# A nanobody against a Dopa 4,5-dioxygenase family protein: the chemistry of its interface

The target is a Dopa 4,5-dioxygenase family protein, or possibly one domain of it.

Target sequence: MDEEQCCTVLPVLDRDPDEGYPGSGSLGKNPTRNDRMTDTSPARDINPACIRYYHAHLYYEDAAGLAAARQLAEAAAARFELRVGRFHEKPVGPHPKWSCQLSFAPEHFGKIVPWLALNRGELDIFVHLGTDDDLFDHTQGVIWLGHSHPLDLSGFTADT

Starting nanobody, with residues counted sequentially along the chain: QVQLVESGGGLVQAGGSLRLSCTASGRSISDFPLAWFRQAPGKEREFLATVLWSDGSKYYMDSVKGRFTISRDKGKNTVYLQMDSLKPEDTAVYYCTAVLVTDGNNRYWGQGTQVTVSS

Structure prediction before any mutation:
């Protein structure tokens, strides 16, 4: 059945989140990191249960955009269980624009994210996973509603 | 802190009308979004309508659009839900809710008011 087959392949990641799962404890199932030579390896099946939360960052860059973002955040907070962060009027952290963070639990993703997509107007929204790996969350674990924007990732790299 | 008290529920025949009230105390209703939800027996609580704090814009779930009207009276610190053309499937407990974003995103619920629509 075509429907049963369409969602089984995910990109191979440079960093395997399962390296932090000693519960697999099986000898020989976690060989050396050199076994990642198979970047063309079979599809991964990372369980979404590893996602602990989501953030959605409403992007804006001027007073009109801020007003639209306040309206969107207020409407979302009235409808859904989520937290509304501060409305920044300067770039903060990795974000290239002014922003406001919405935070919500995974069980609300399927209601909140489609609603944001339909009601954002001209606002761009940066959605990312919340896992134990911040760099992954801001590189691989991302969903853009509207245009994507380069992030400042310098605060997440292990080499800094 | 805010407290919300709903009133105006009751028994009404199909096609009839009711007006629900939600009176807030502790904070002005001009300071935060207010919404109406309902919960039918054995079902999840569902969003009905909201009036936004920032510009007074109103939003309704599709099944009640055109039949229900949300409004507010700042002088009485009260939000209303006018329900017209009521149907038996509108039978539920109706709740008023507020989210105080500046108070750590706390959500406050009233105790609810029963609406029963007989056929």

The structures and every effect on binding described here were computed, not measured in an experiment.

## CDR loops: positions 105, 50, 54, 104, 32, 52, 53 and 55

The first candidate carried Asn105Thr, a change near the end of CDR3. The starting nanobody had no reliably modelled placement on the target, so the contacts of Asn105 could not be named. Predicted binding was essentially unchanged, and the starting design remained the current lead. Thr105 had no dependable placement either. Both side chains are small to medium, polar and uncharged, which may be why the swap mattered so little.

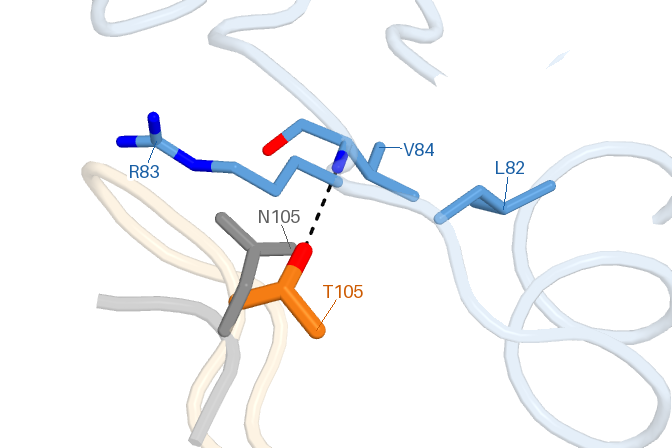
Close-up of Asn105Thr, with the old side chain in gray, the new one in orange and target residues Leu82, Arg83 and Val84 in blue. Here and below, any dashes link polar atoms that lie close in one sampled model; the description keeps to bonds found in a majority of the models.

The next candidate combined Thr50Ile + Ser54Ile in CDR2 with Gly104Val in CDR3. What the three original residues touched was again unclear. By the model, this candidate was less likely to bind than the starting design, which stayed in place as the lead. The new side chains could not be assigned contacts with any confidence. Two hydroxyl groups had given way to purely greasy side chains, a possible cost if those hydroxyls had polar partners, but the three changes cannot be told apart.

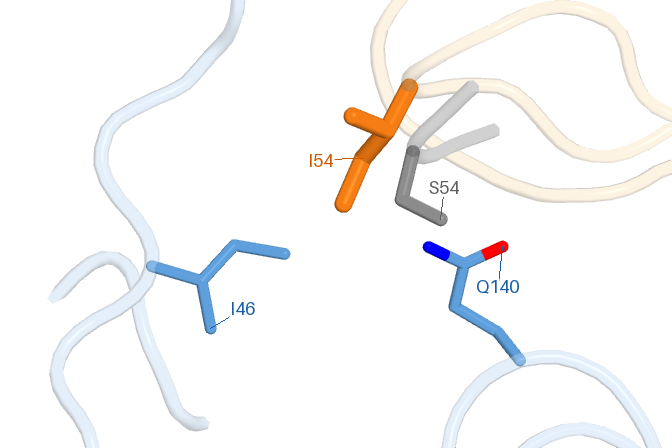
Close-up of Ser54Ile, with the old binder laid onto the new pose and target residues Ile46 and Gln140 drawn.

Phe32Ile then replaced an aromatic side chain in CDR1 with a smaller, branched aliphatic one. No contact could be assigned to Phe32 beforehand. The predicted effect was neutral, and the current lead was still the starting design. Ile32 made no steady contact with the target, which suggests that this side chain sits away from the interface.

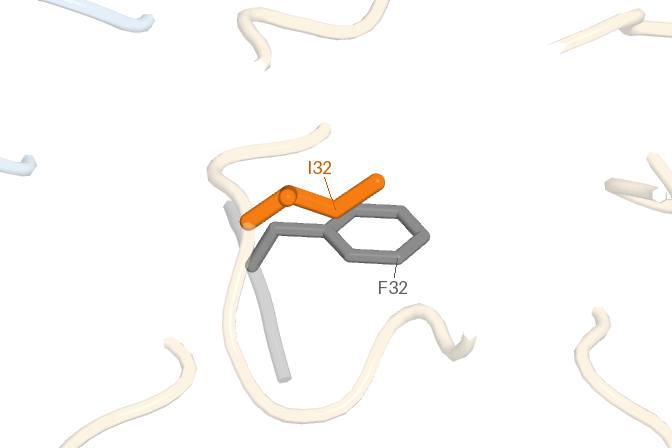
Close-up of Phe32Ile, with no target residue close enough to be drawn.

Three neighbors in CDR2 changed together in the following candidate: Leu52His + Trp53His + Ser54Tyr. Their original contacts were not reliably modelled. The result was a predicted loss in binding, and none of the changes was kept. No trustworthy contacts appeared for the two histidines or the tyrosine. The combination exchanged a greasy side chain, a large aromatic one and a small polar one all at once, so the contacts offer no explanation and no single residue can be blamed.

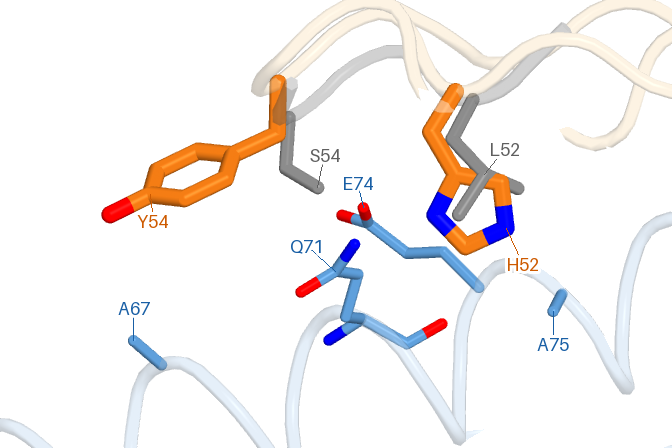
Close-up of Leu52His and Ser54Tyr, with target residues Ala67, Gln71, Glu74 and Ala75 drawn.

Another mixed candidate paired Ser54Arg + Asp55Leu in CDR2 with Gly104Asp in CDR3. Here too, the roles of the old residues were unknown. Predicted binding was weaker than that of the starting design, which remained the lead. The candidate lacked a dependable pose, so its new contacts could not be read. It moved charge around at three places, removing an acid at 55 while adding a base at 54 and another acid at 104, and the model gives no way to separate those effects.

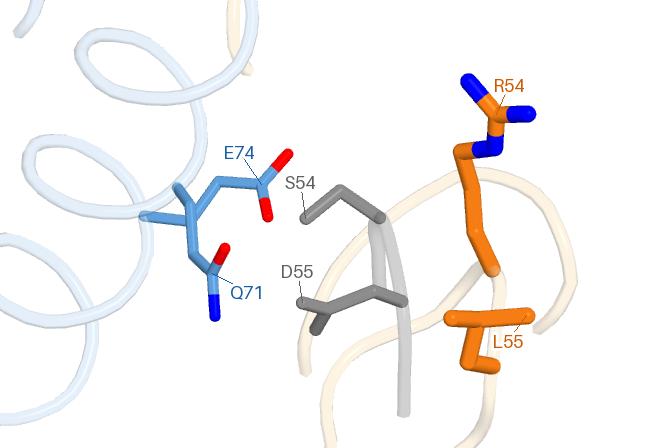
Close-up of Ser54Arg and Asp55Leu, with target residues Gln71 and Glu74 drawn.

Phe32Leu returned to the CDR1 position with a different aliphatic side chain, again as a single change. Phe32 still had no contact that could be named. The model saw no clear difference in binding, so the lead did not change. Leu32 had no reliable placement, but the result agrees with that of Ile32: an aromatic ring does not seem to be needed here.

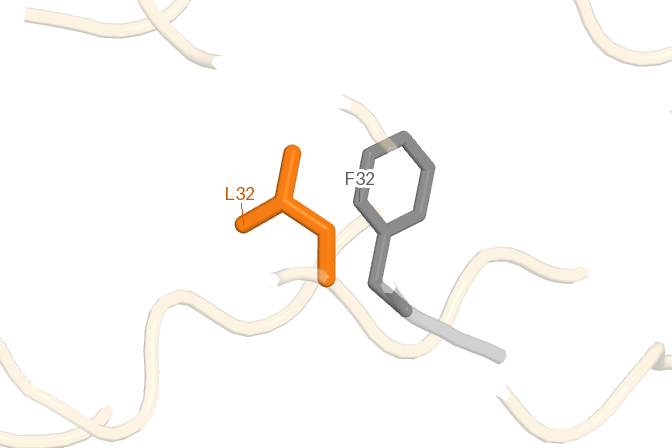
Close-up of Phe32Leu, with no target residue close enough to be drawn.

Asp55Val tested the CDR2 acid by itself, replacing a charged side chain with a similarly compact aliphatic one. The contacts of Asp55 in the starting design were not known. The change was predicted to destabilize the complex, and Asp55 was retained. Although Val55 also lacked a dependable pose, this was a single change, so the loss can be assigned to position 55. A plausible reason is that valine cannot form the polar interactions open to aspartate.

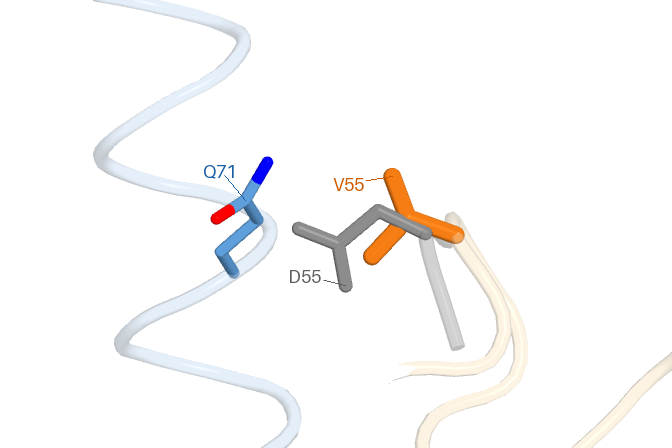
Close-up of Asp55Val, with target residue Gln71 drawn.

## CDR2, CDR3 and CDR1 around target Glu74

The next candidate joined Trp53His in CDR2 to Val101Ile + Asn105Thr in CDR3. None of the three old side chains had contacts that could be stated with confidence. This time there was a predicted gain in binding, and all three changes were carried forward into a new lead.

The modelled interface could now be read. His53 hydrogen-bonded to target Glu74 and lay against it, while Ile101 rested on Glu74 and Val84. Thr105 had no steady contact. Histidine can offer a polar partner to the acidic Glu74, which may have helped. The gain still belongs to the combination, although Asn105Thr alone had made no clear difference in the starting design.

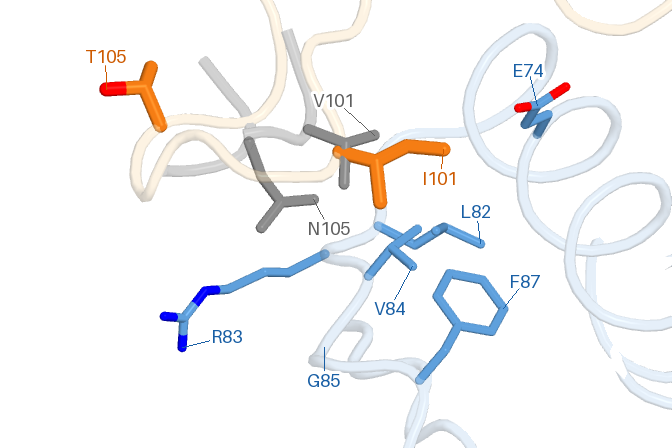
Close-up of Asn105Thr and Val101Ile, with target residues including Glu74, Arg83, Val84 and Phe87 drawn.

Asp55Tyr + Val99Tyr + Gly104Pro followed, built on that lead. Asp55 had hydrogen-bonded to target Gln71, Val99 had sat against Ala77, and Gly104 had made only slight contact with Arg83. The predicted effect was strongly negative, and the lead was left as it was. A reliable pose was lost, so none of the new residues could be given contacts. One possible reason is crowding, since tyrosine is much larger than the valine that had fitted beside Ala77, but the three changes were not tested apart.

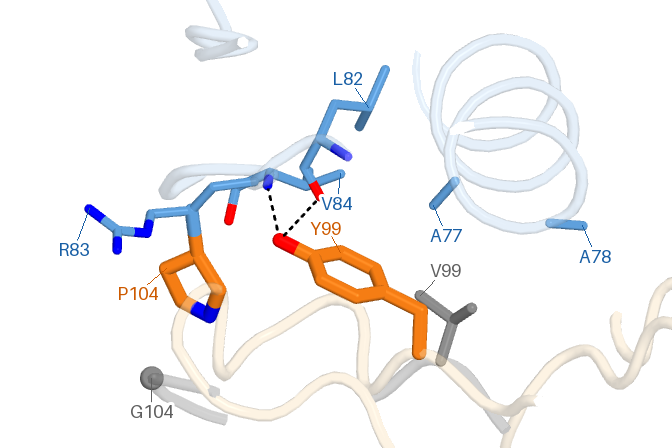
Close-up of Val99Tyr and Gly104Pro, with target residues including Ala77, Ala78, Arg83 and Val84 drawn.

His53Ala then trimmed the CDR2 side chain that had both hydrogen-bonded to Glu74 and lain against it. The candidate was more likely to bind, by the model, and Ala53 entered the current lead. The side chain's hydrogen bond was gone, but the backbone of Ala53 now bonded to Glu74, as did the backbone of neighboring Ser54. The smaller side chain may have given the loop room to make these backbone contacts.

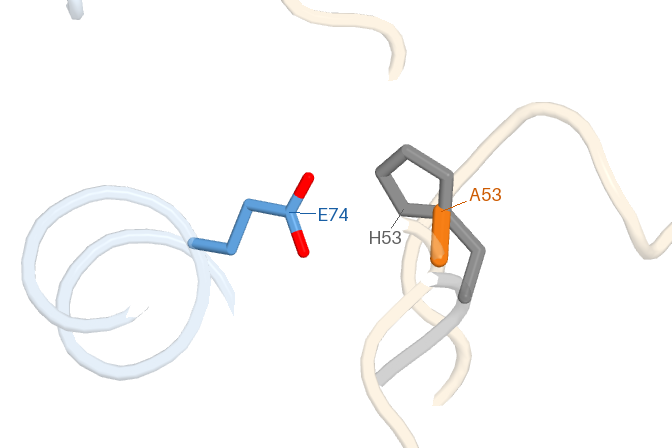
Close-up of His53Ala, with target residue Glu74 drawn.

In CDR1, Pro33Thr replaced a proline that had rested against Glu74. The change was predicted to stabilize the complex, and Thr33 was carried forward. Its own contacts were light, grazing Glu74 and Ala78, so position 33 does not obviously explain the gain. Elsewhere, Ile101 had picked up a contact with target Phe87; this added greasy contact may have contributed.

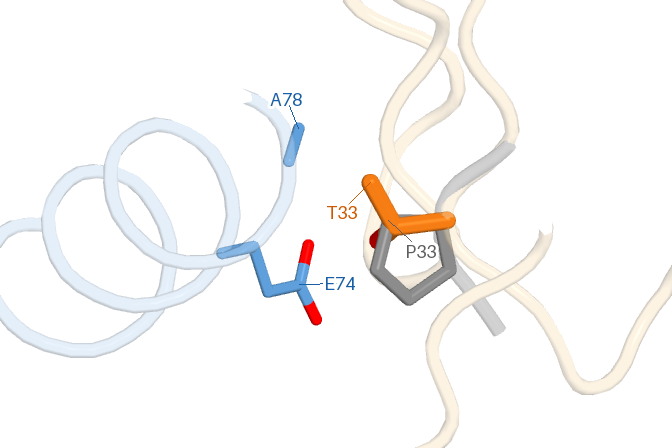
Close-up of Pro33Thr, with target residues Glu74 and Ala78 drawn.

## CDR3 and CDR2 along the target's helix and the loop after it

The next candidate altered three CDR3 positions: Ile101Thr + Thr105Val + Arg107Lys. In the lead, Ile101 touched Glu74, Val84 and Phe87. Thr105 lay against Arg83, and its side chain hydrogen-bonded to the backbone of Val84. The side chain of Arg107 reached the backbone of Ala77, Ala78 and Phe80.

A large predicted loss followed, and the lead kept all three original residues. Thr101 retained only the contact with Glu74. Val105 touched Arg83 and Val84 without the hydrogen bond, and Lys107 no longer bonded to Ala78. Thr33 did gain a hydrogen bond to Glu74. The lost greasy and polar contacts together may account for the drop, but their shares are unknown.

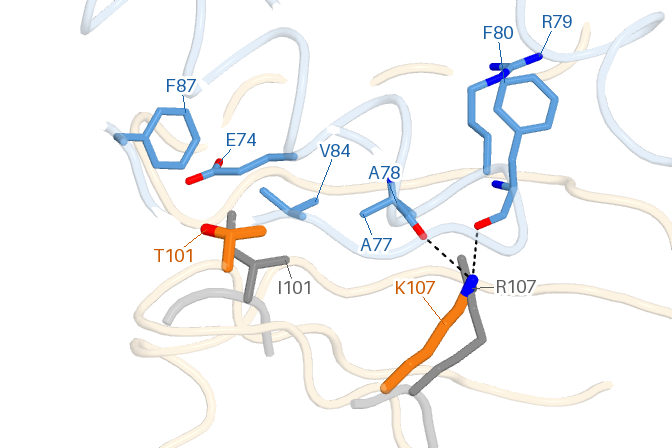
Close-up of Arg107Lys and Ile101Thr, with target residues including Glu74, Ala77, Phe80, Val84 and Phe87 drawn.

Leu52Glu + Ser54Arg in CDR2 were next combined with Ile101Met in CDR3. Leu52 had rested on Gln71, Glu74 and Ala75. Ser54 had bonded to Glu74 through both its backbone and its side chain, and Ile101 had touched Glu74, Val84 and Phe87. Predicted binding was far weaker, and the current lead was unchanged.

Some contacts were new: Arg54 formed a salt bridge with Glu74 and touched Gln71, Arg45 paired with target Glu81, Tyr59 lay against Arg79, and Thr33 hydrogen-bonded to Glu74. Met101 touched Ala73, Glu74 and Val84 but not Phe87, and Asp55 lost its bond to Gln71. Glu52 now sat close to Glu74, and repulsion between these like charges is a likely part of the problem, though not an isolated one.

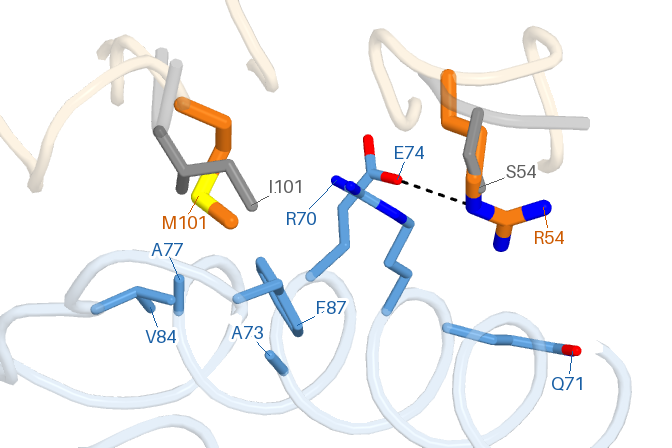
Close-up of Ile101Met and Ser54Arg, with target residues including Gln71, Ala73, Glu74, Val84 and Phe87 drawn.

Leu52Asp + Ser54Arg + Asp55Trp concentrated the changes in CDR2. They replaced the greasy contacts of Leu52 with Gln71, Glu74 and Ala75, the paired bonds from Ser54 to Glu74, and the hydrogen bond from Asp55 to Gln71. By the model, this candidate was much less likely to bind, and it was set aside. With no dependable pose, there were no new contacts to compare. An acid at 52 would probably suit the surroundings of Glu74 poorly, but the other two changes may matter as much.

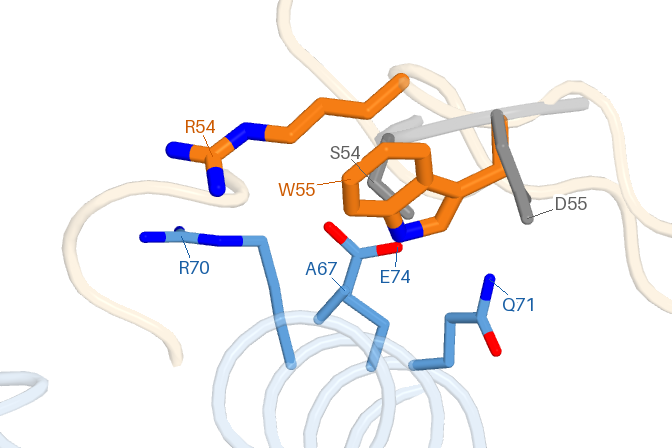
Close-up of Ser54Arg and Asp55Trp, with the variant laid onto the earlier design's pose and target residues Ala67, Arg70, Gln71 and Glu74 drawn.

Thr50Glu + Ser54Asp + Asp55Arg rearranged charge across the same loop. Thr50 had touched Ala78, Ser54 had bonded to Glu74 through backbone and side chain, and Asp55 had bonded to Gln71. The combination was predicted to destabilize the complex severely, and the lead stood.

The binder shifted on the target. Glu50 formed a salt bridge with Arg79 and touched Ala75, the backbone of Asp54 bonded to Gln71 and Glu74, and Arg55 made only faint contact with Ala67 and Gln71. The new salt bridge evidently did not make up for the rest. Placing the acidic Asp54 near Glu74 may have been unfavorable, but the shift and the joint changes leave that uncertain.

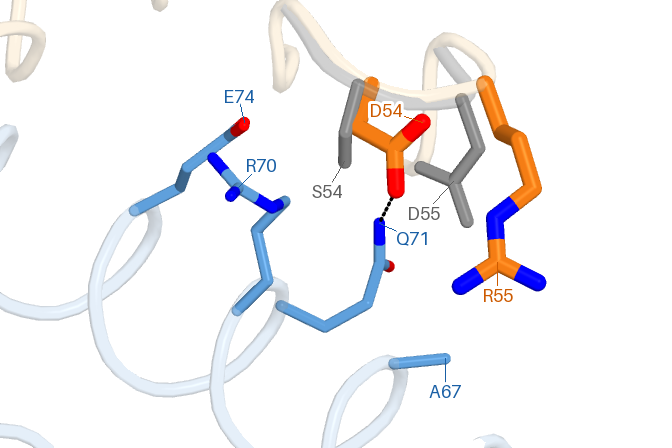
Close-up of Ser54Asp and Asp55Arg, with the old binder laid onto the new pose and target residues Ala67, Arg70, Gln71 and Glu74 drawn.

Val99Ile made a modest enlargement in CDR3, where Val99 sat against Ala77. Predicted binding stayed about level, so valine remained in the lead. Ile99 kept the contact with Ala77, while Ile101 lost its contact with Phe87. The two aliphatic side chains are similar in character, which probably explains the small effect.

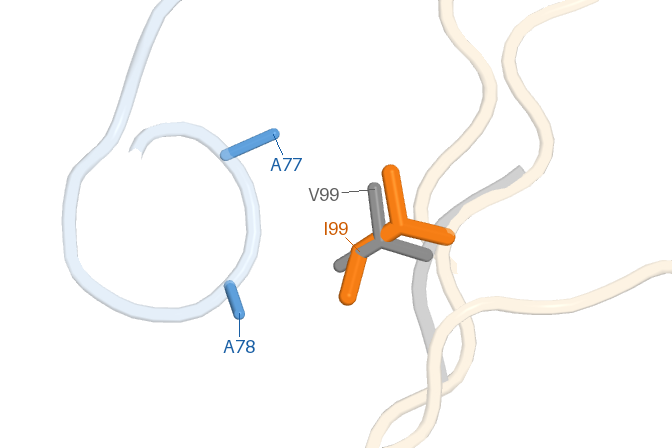
Close-up of Val99Ile, with target residues Ala77 and Ala78 drawn.

Ala35Asp in CDR1 was joined by Ile101Trp + Arg107Tyr in CDR3. Ala35 had only brushed Ala78, Ile101 had spanned Glu74, Val84 and Phe87, and the side chain of Arg107 had bonded to the backbone of Ala77, Ala78 and Phe80. There was a large predicted loss, and none of the changes was adopted. No reliable contacts could be assigned to the new residues. Tyrosine has fewer hydrogen-bonding groups than arginine, so it may not replace that network, but the effects of Asp35 and Trp101 cannot be separated from it.

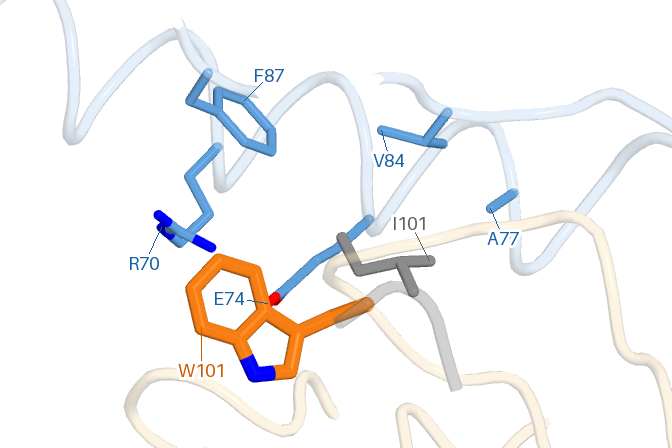
Close-up of Ile101Trp, with the variant laid onto the earlier design's pose and target residues including Glu74, Ala77, Val84 and Phe87 drawn.

## The whole interface and what this target wants

The overall best was the lead established by Pro33Thr. Relative to the starting nanobody it carried Pro33Thr + Trp53Ala + Val101Ile + Asn105Thr, and its predicted binding was far stronger.

Final nanobody: QVQLVESGGGLVQAGGSLRLSCTASGRSISDFTLAWFRQAPGKEREFLATVLASDGSKYYMDSVKGRFTISRDKGKNTVYLQMDSLKPEDTAVYYCTAVLITDGTNRYWGQGTQVTVSS

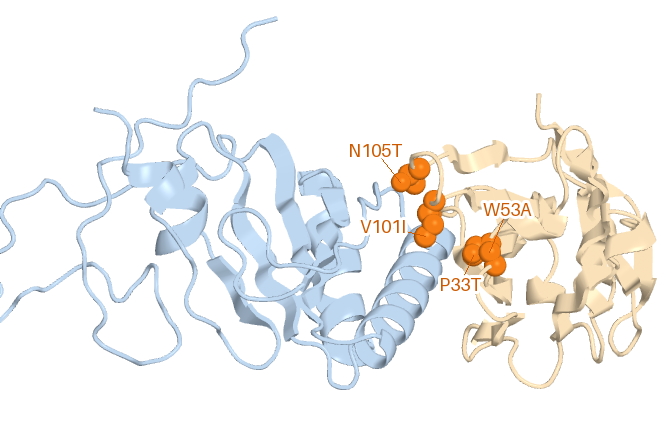
The whole final complex, with the target in pale blue, the binder in pale orange and the side chains that differ from the start shown as orange spheres.

The predictions favor a binder that covers the target's helix around Gln71 to Arg79 and the loop from Phe80 to Phe87. In CDR3, they favor a medium-sized aliphatic side chain at 101, where isoleucine reached Glu74, Val84 and Phe87; threonine, methionine and tryptophan there all appeared in losing combinations. Arginine at 107 suited the exposed backbone of the target, and both lysine and tyrosine came with large losses, again alongside other changes. Threonine at 105 added a hydrogen bond to the backbone of Val84 in the final model, though its isolated test in the starting design was neutral. Position 99 accepted valine or isoleucine beside Ala77.

In CDR2, the clearest single result was for aspartate at 55, which bonded to Gln71 in the final model; valine alone weakened predicted binding. Leucine at 52 and serine at 54 served the Gln71 and Glu74 region, and every combination that replaced either one lost. A small alanine at 53 was favored over histidine, with the backbone meeting Glu74. Threonine at 50 touched Ala78, and its replacements also fared poorly, though never alone.

In CDR1, threonine at 33 was favored over proline, while position 32 tolerated aliphatic side chains. In the framework, Phe37 and Phe47 lay against Arg79 and Glu44 paired with Lys111; these were never varied, so their importance is inferred from contacts alone.

The predictions advise against adding acids beside Glu74, and suggest caution with bulky side chains near Ala77 and with any replacement of Gly104, which was changed only in losing combinations. Newly formed salt bridges were not enough to rescue candidates that had given up the existing contacts.